# Reading a minibinder interface on a Bacteroidales Tat signal domain protein

A tyrosine on a target helix, with a histidine, a threonine and a valine close by, gives this site its character: an aromatic, mostly greasy patch beside a strand edge. The target is a twin-arginine translocation signal domain-containing protein from Bacteroidales, and the binder is an 87-residue minibinder. Every structure and every outcome here is computed; nothing has been measured at the bench.

Target sequence: MNRRNFLKSAGIAGGVFGDVEFFMQRYFDHTIDVITNPEPLDILGWPLYLPGSVARDYYKLWTKERLNRIIEAAEARGIAIEINNTARTPHEEFITMAKRAGLKFTFGSDTRNHTMGRLDYCLQVAKKCGLTRSDFFVPKRAL

Starting binder sequence: MVLTLEEALEIVERFNPERSELFKKLKEEAKKRSDKKAEFIIGKDVPFGGEKFYSFKFFFPPDEGLEVLKYFHVDEEGNVVVKIEIR

Backbone model:
Amino acid sequence: MNRRNFLKSAGIAGGVFGDVEFFMQRYFDHTIDVITNPEPLDILGWPLYLPGSVARDYYKLWTKERLNRIIEAAEARGIAIEINNTARTPHEEFITMAKRAGLKFTFGSDTRNHTMGRLDYCLQVAKKCGLTRSDFFVPKRAL
Amino acid sequence: MVLTLEEALEIVERFNPERSELFKKLKEEAKKRSDKKAEFIIGKDVPFGGEKFYSFKFFFPPDEGLEVLKYFHVDEEGNVVVKIEIR
């Protein structure tokens, strides 16, 4: 089932909130599975992104409980959080919570198109949340 | 350039031997998904201090309509950074 058919089968096109919550719970469970899987992973990219048909409920769906679950899982494995300029995620509350938990950050500008993207959102939200150089991910050098 | 997932992982492993056991596990999963291909692209990205690095992109079939993108960013010194996007 592709992304569009999944959203349609969940009734999201019809605007029913219960169907949006069903999508969210599956998305959240999959996210947790990916970051807790013992595979190589340094950065969670495009975090917390929700598609346009779901996005108007973004703050209702990203409950503090769900945010804490992601932060706890990422912290346990030393996974850094991408602040993505295209997705404009994650939001200020999550960044503040993640910084307090000691997570590291990186910026993302959409690497697919070979064009260096703008970082306006990334710079704005990093400043607003008080991120400093010590909050940023540093790649580990090979020995 | 298009590679099998296993071929792409062998290239990345060559640049990151200290993670060899984890790449061994990932290659076993790649064999189970022989219909998957990796895209080798040369990307520019600012987040890592403005350094250029190479990207391999893997596609997984969406179980629930979600797309999982995995990137291995490799620089000229052999440093590997692994990123996953779920969108």
């Amino acid at each position: 089932m592709n992304r569009r058919n999944f959203l349609k089968s969940a009734g999201i096109a019809g605007g029913v909130f219960g169907d949006v919550e069903f999508f969210m719970q599956r998305y959240f469970d999959h996210t947790i599975d990916v970051i807790t899987n013992p595979e190589p992973l340094d950065i969670l990219g495009w975090p917390l992104y929700l598609p346009g048909s779901v996005a108007r409920d973004y703050y209702k769906l990203w409950t503090k409980e769900r945010l804490n679950r992601i932060i706890e899982a990422a912290e346990a494995r030393g996974i850094a959080i991408e602040i993505n300029n295209t997705a404009r995620t994650p939001h200020e509350e999550f960044i503040t919570m993640a910084k307090r938990a000691g997570l590291k950050f990186t910026f993302g500008s959409d690497t697919r198109n070979h064009t260096m993207g703008r970082l306006d959102y990334c710079l704005q939200v990093a400043k607003k949340c008080g991120l400093t150089r010590s909050d940023f991910f540093v790649p580990k050098r090979a020995l | 350039m298009v590679l099998t997932l296993e071929e792409a992982l062998e290239i990345v492993e060559r640049f990151n031997p200290e993670r060899s056991e984890l790449f061994k596990k990932l290659k076993e999963e790649a064999k189970k998904r022989s219909d998957k291909k990796a895209e080798f692209i040369i990307g520019k990205d600012v987040p890592f201090g403005g350094e250029k690095f190479y990207s391999f992109k893997f596609f997984f079939p969406p179980d629930e309509g979600l797309e999982v993108l995995k990137y291995f960013h490799v620089d000229e010194e052999g440093n590997v950074v692994v990123k996953i996007e779920i969108r």

The tyrosine is target Tyr27, with His30, Thr31 and Val34 as its neighbours. In the starting model, the binder's last strand pairs with target residues 42 to 45 through Val82 and Ile84, while Ile86 covers the Tyr27 patch. Charged residues work at the rim, including binder Lys70 with target Glu39 and binder Lys83 with target Glu82.

## Asparagine in place of Asp45, isoleucine in place of Phe59

Predicted binding is essentially unchanged, so the starting design remains the running best. Binder Asp45, in a loop, only grazes target Phe107 and Ser109, and Asn45 has no steady contact. Residue 59, on the second strand, touches nothing steadily in either form. The pose shifts, but there was probably little contact here to lose.

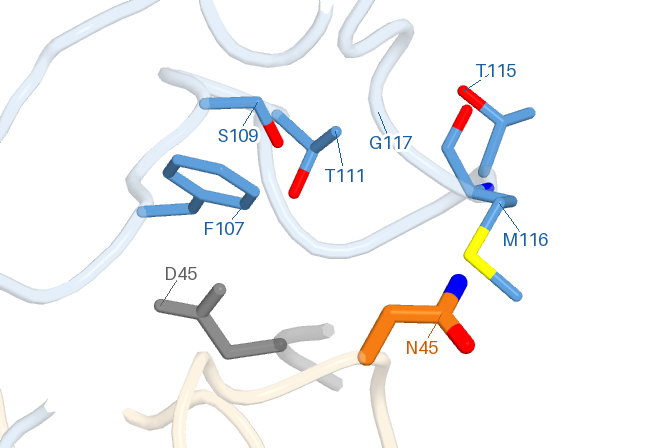
Asparagine in place of Asp45, near target Phe107, Ser109, Thr111, Thr115, Met116 and Gly117; old side chain gray, new one orange, target residues blue. The close-ups each come from a single predicted structure, whose polar contacts are dashed; the text counts only contacts that most of the models share.

## Aspartate in place of Gly65, serine in place of Asn79

This design is inferior by the score, and the starting design stays. Loop residue Gly65 lightly touches the target's first residues; Asp65 instead lies against Phe23 and forms a salt bridge with Arg26. Binder Asp63 gains a salt bridge to Arg26 too, but Glu64 loses its own. On the last strand, Asn79 contacts Arg141 and its side chain hydrogen-bonds to the backbone of Ala142; Ser79 bonds to the backbone of Lys140 instead and loses Arg141. Serine's shorter side chain may contribute, though the whole pose also shifts.

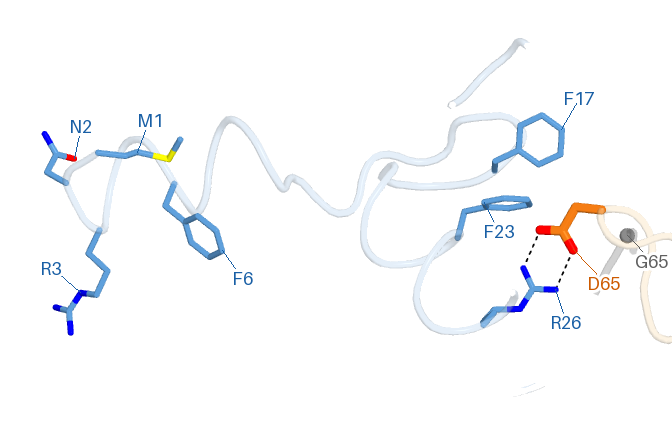
Aspartate in place of Gly65, with target Met1, Asn2, Arg3, Phe6, Phe17, Phe23 and Arg26.

## Aspartate in place of Glu18, tyrosine in place of Val82, methionine in place of Ile86

The modelled interaction gets weaker, and none of the three is kept. Glu18 has no steady contact to begin with. Val82 rests on target Leu41 and pairs with the backbone of Asp42 and Ile43, while Ile86 covers Tyr27, His30, Thr31 and Val34. The new residues cannot be placed reliably, so the contacts do not explain the drop.

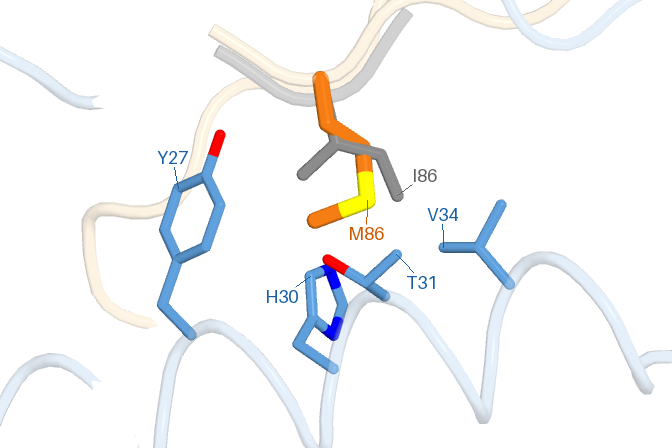
Methionine in place of Ile86, with target Tyr27, His30, Thr31 and Val34.

## Asparagine in place of Glu64, leucine in place of Glu85

Computed binding goes neither up nor down appreciably; the starting design is still the running best. Asn64 gives up the salt bridge to target Arg26 and keeps only a light touch. Leu85, on the last strand, holds the contacts with Gly45 and Trp46 and removes a negative charge that sat close to target Glu82. Losing one attraction and one repulsion may roughly cancel out. Binder Arg87 also loses its backbone hydrogen bond to Arg3.

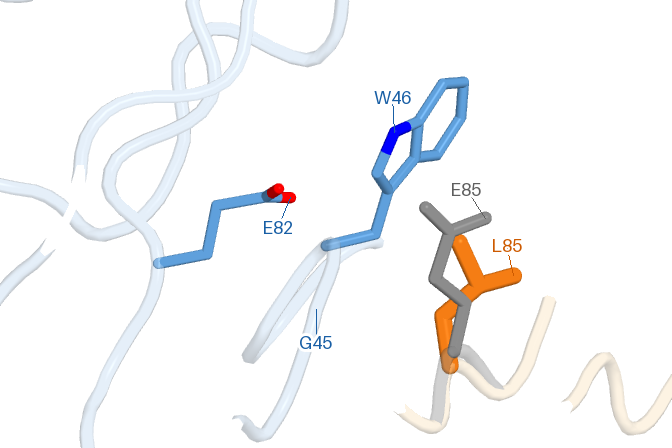
Leucine in place of Glu85, with target Gly45, Trp46 and Glu82.

## Lysine in place of Leu26, isoleucine in place of Glu85, valine in place of Ile86

Again there is no real change in predicted binding, and nothing is carried forward. Residue 26 has no steady target contact before or after. Ile85 keeps Gly45 and Trp46. Val86 retains the backbone hydrogen bond to Tyr27 and the contacts with Tyr27, His30 and Val34, losing only Thr31. Valine is slightly smaller but just as greasy, which plausibly limits the effect. Arg87 loses its contact with Trp46.

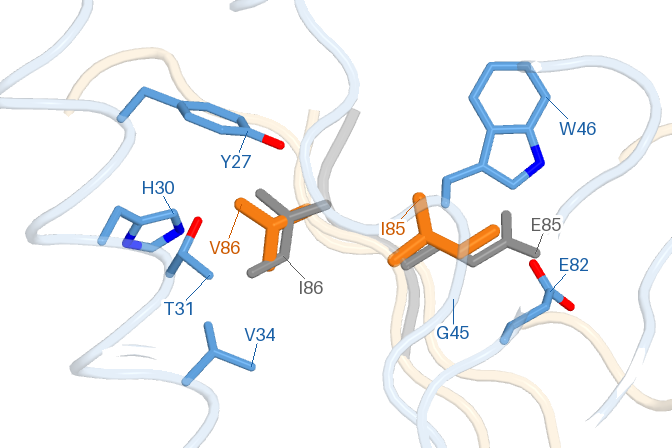
Valine in place of Ile86 and isoleucine in place of Glu85, with target Tyr27, His30, Thr31, Val34, Gly45, Trp46 and Glu82.

## Lysine in place of Arg19, leucine in place of Val68, leucine in place of Ile84

Predicted binding is improved, and all three replacements enter the running best. Arg19, on the second helix, has no steady contact, whereas Lys19 rests on target Pro40 and forms a salt bridge with Asp42. Leu68 gives up His30 for a slight touch on Val34; Leu84 loses Leu41 but keeps Val34 and its strand pairing. Binder Phe15, Asn16 and Pro17 now reach Arg141, Ala142 and Leu143, while Asn79 lets go of Arg141 and Ala142. The new salt bridge may help, but arginine carries the same charge, so charge alone is not the explanation.

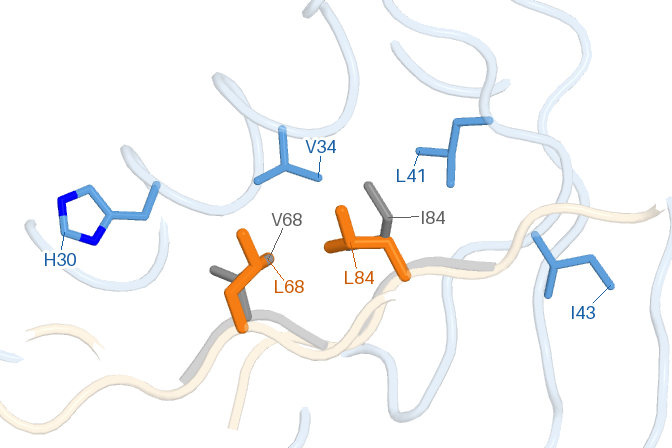
Leucine in place of Ile84 and leucine in place of Val68, with target His30, Val34, Leu41 and Ile43.

## Serine in place of Val46, threonine in place of Leu66, arginine in place of Val82

The modelled interaction gets much weaker, so the running best stands. Ser46 only brushes Phe107, and Thr66 keeps His30 but loses Tyr27. Arg82 gains a salt bridge with Asp42 and a contact with Pro40, and keeps its backbone bonds, yet leaves Leu41. The pose shifts, and Phe15, Asn16 and Pro17 lose their new contacts. All three replacements are more polar than what they replace, which probably suits this greasy surface poorly.

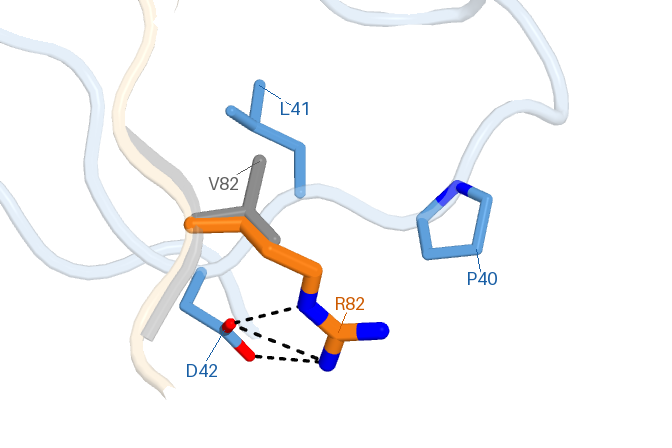
Arginine in place of Val82, with target Pro40, Leu41 and Asp42.

## Glutamate in place of Lys25, glutamine in place of Glu77

This design is inferior by the score, and neither replacement is retained. Lys25, on the second helix, makes a salt bridge with target Glu39; Glu25 makes no steady contact, as expected when two negative charges would face each other. Loop residue 77 loses its backbone hydrogen bond to Arg141. Contacts from Phe15, Pro17 and Lys19 also disappear, while Arg87 gains one with Tyr49.

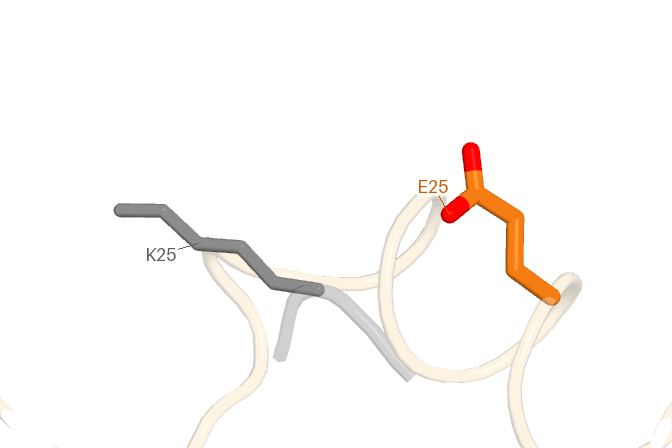
Glutamate in place of Lys25, with the old binder laid onto the new pose; no target residue is close enough to be drawn.

## Leucine in place of Phe23, tyrosine in place of Ile86

Computed binding goes up by a large margin, and both replacements join the running best. Binder residue 23 has no steady target contact in either form. Tyr86 keeps the backbone hydrogen bond to Tyr27 and the contact with that ring, gains His30, and loses Thr31 and Val34. An aromatic side chain beside Tyr27 and His30 is a reasonable match, but a contribution from Leu23 cannot be ruled out. Binder Leu66 trades His30 for Arg3, and Phe53 loses Pro139.

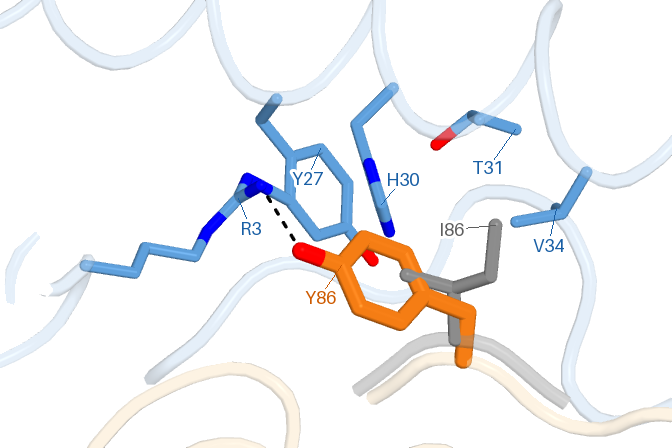
Tyrosine in place of Ile86, with target Arg3, Tyr27, His30, Thr31 and Val34.

## Phenylalanine in place of Leu22, glutamate in place of Asp63

Predicted binding is sharply reduced, and the running best is untouched. Phe22, on the second helix, still rests on Glu39 and Pro40, as Leu22 does. Glu63 swaps a contact with Asn2 for a faint one with His30. The clearer losses lie elsewhere: Phe15 gives up Arg141 and its backbone pairing with Leu143, and Asn16 leaves Ala142. Phenylalanine's extra bulk may disturb this region, though the pair is not separated.

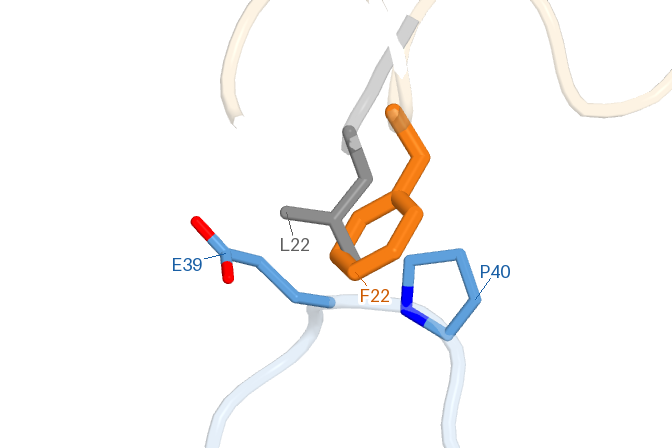
Phenylalanine in place of Leu22, with target Glu39 and Pro40.

## Glutamine in place of Glu7, arginine in place of Lys19, isoleucine in place of Tyr86

By the score this design is far inferior, and all three replacements are dropped. Residue 7 has no steady contact either way. Arg19 keeps both Pro40 and the salt bridge with Asp42. Ile86 keeps Tyr27 and His30, and even regains Val34. Losses appear at Phe15, Asn16 and Pro17, around Ala142 and Leu143. The direct contacts do not account for so large a drop.

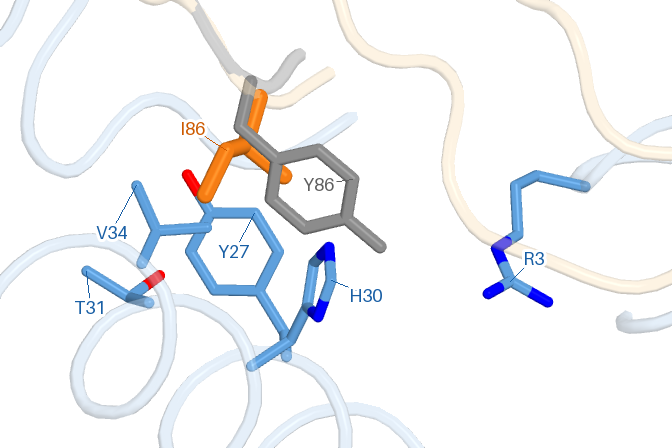
Isoleucine in place of Tyr86, with target Arg3, Tyr27, His30, Thr31 and Val34.

## Arginine in place of Leu22, proline in place of Gly43, asparagine in place of Glu85

The modelled interaction gets far weaker, leaving the running best as it was. Before the change, Leu22 rests on Glu39 and Pro40, Gly43 on the first strand lightly meets His114, and Glu85 lies against Gly45 and Trp46 with its charge near Glu82. None of the new residues has a reliable placement, so no contact-based reason can be given.

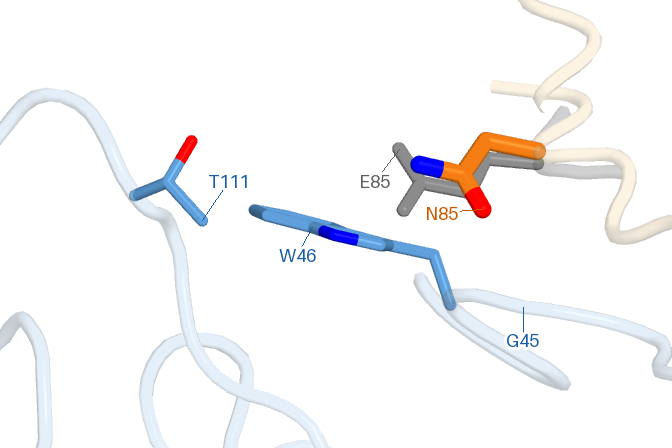
Asparagine in place of Glu85, with target Gly45, Trp46 and Thr111.

## Phenylalanine in place of Val46, arginine in place of Val80, tyrosine in place of Leu84

Computed binding goes down steeply, and nothing is carried forward. Phe46 keeps Phe107 and adds Phe136. Arg80 gains backbone pairing with Lys140 and a contact with Ala142. Tyr84 gains a hydrogen bond to His30 and keeps Val34, but loses Leu41. Phe15 and Asn16 lose their contacts with the target's tail. Tyrosine is larger and more polar than leucine, a likely drawback between Val34 and Leu41, but the three replacements cannot be told apart.

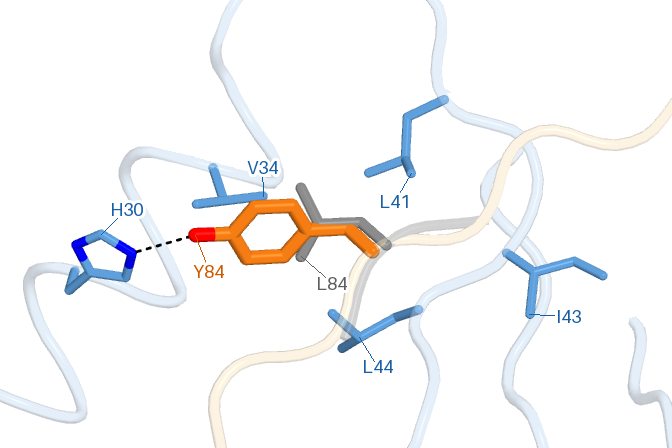
Tyrosine in place of Leu84, with target His30, Val34, Leu41, Ile43 and Leu44.

## Glutamate in place of Asp63, isoleucine in place of Leu84, isoleucine in place of Tyr86

Predicted binding is improved, and all three become part of the running best. Glu63 loses the contact with Asn2. Ile84 keeps everything Leu84 had: Val34, Leu41 and the strand pairing. Ile86 holds Tyr27 and His30 and recovers Thr31 and Val34, which may help. Still, Glu63 and Ile86 each appeared earlier in a much weaker design, so their value seems to depend on their company.

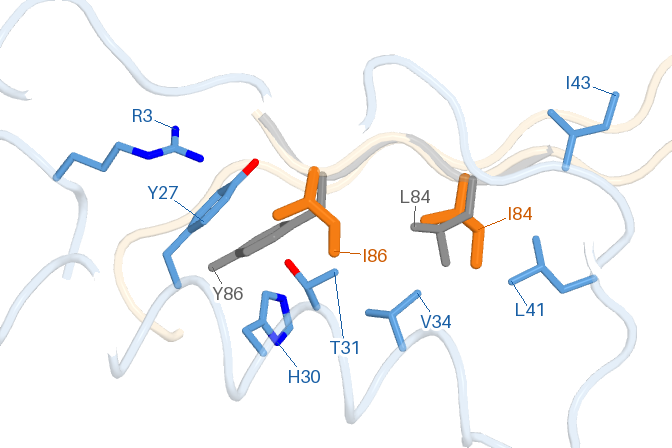
Isoleucine in place of Tyr86 and isoleucine in place of Leu84, with target Arg3, Tyr27, His30, Thr31, Val34, Leu41 and Ile43.

## Histidine in place of Phe15, phenylalanine in place of Leu22, arginine in place of Phe59

This design is far inferior by the score, and the running best holds. Phe15, on the first helix, touches Arg141 and pairs through its backbone with Ala142 and Leu143; His15 keeps none of this. Phe22 moves from Glu39 and Pro40 to Leu143. Residue 59 stays out of contact. Asn16, Pro17 and Glu18 lose their contacts too. Histidine is smaller and more polar than phenylalanine, which may weaken this anchor.

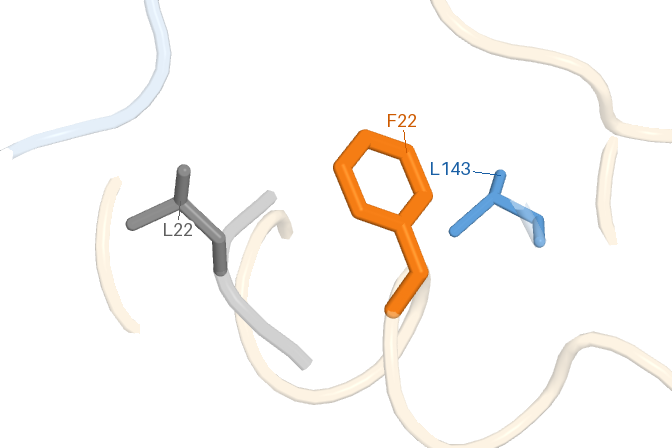
Phenylalanine in place of Leu22, with the old binder laid onto the new pose and target Leu143 drawn.

## Isoleucine in place of Lys25, valine in place of Gly43, leucine in place of Ile86

Predicted binding is heavily reduced, and none of the replacements is kept. Ile25 leaves Glu39 for Leu143, and Val43 contacts His114. Leu86 keeps only His30, losing the backbone hydrogen bond to Tyr27 and the contacts with Tyr27, Thr31 and Val34. Leucine matches isoleucine in size and greasiness, so side-chain shape may matter here. Phe15 and Asn16 also lose contacts.

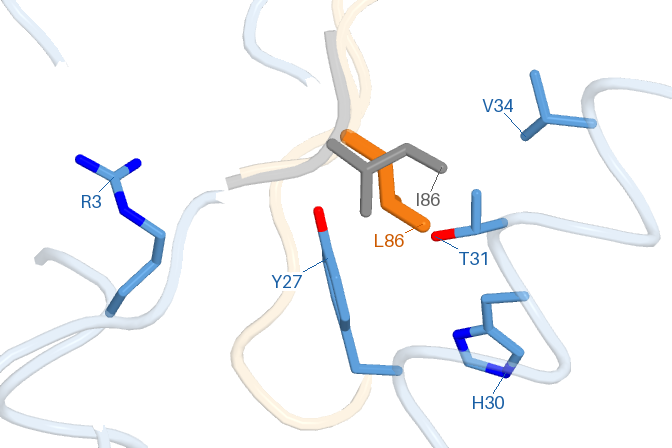
Leucine in place of Ile86, with target Arg3, Tyr27, His30, Thr31 and Val34.

## The overall best

The overall best is the design that brought in Glu63, Ile84 and Ile86. It differs from the start at only four positions, Lys19, Leu23, Glu63 and Leu68, because 84 and 86 have returned to isoleucine. Its predicted binding is far better than the start's.

Final binder sequence: MVLTLEEALEIVERFNPEKSELLKKLKEEAKKRSDKKAEFIIGKDVPFGGEKFYSFKFFFPPEEGLELLKYFHVDEEGNVVVKIEIR

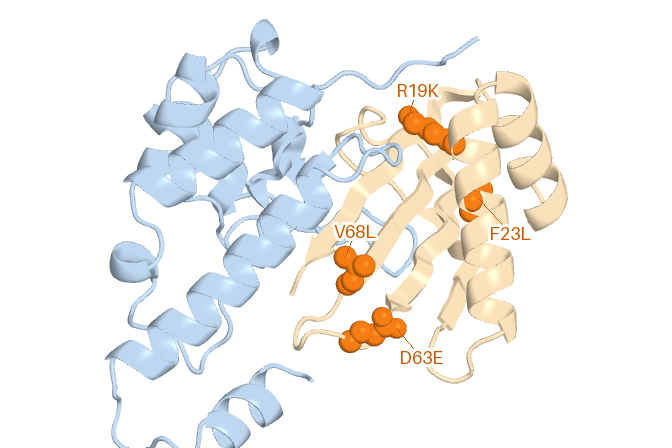
The whole final complex, target pale blue and binder pale orange, with side chains that differ from the start as orange spheres.

## What this target wants from a binder

The predictions favor a greasy last strand that pairs with target residues 42 to 45. Position 82 wants a compact valine against Leu41; tyrosine and arginine both came with weaker designs. Position 84 wants isoleucine or leucine against Val34, not tyrosine. At 86, isoleucine and tyrosine each feature in improved designs, and valine is tolerated; leucine and methionine accompany losses.

On the second helix, the predictions favor leucine at 22, where phenylalanine and arginine both fare badly, and lysine at 25, near Glu39. Lysine at 19 reaches Asp42, but arginine can do the same. Phe15 appears to anchor the target's tail at Arg141 to Leu143, a region whose contacts vanish in many of the weaker designs.

Position 85 accepts leucine or isoleucine about as well as glutamate. It seems wise to avoid polar residues at 46 and 66, negative charge facing Glu39, and changes to Gly43. Most of these replacements were tried in company, so each lesson is a lead to test singly, not a settled rule. A new salt bridge, as Arg82 shows, does not ensure a better prediction.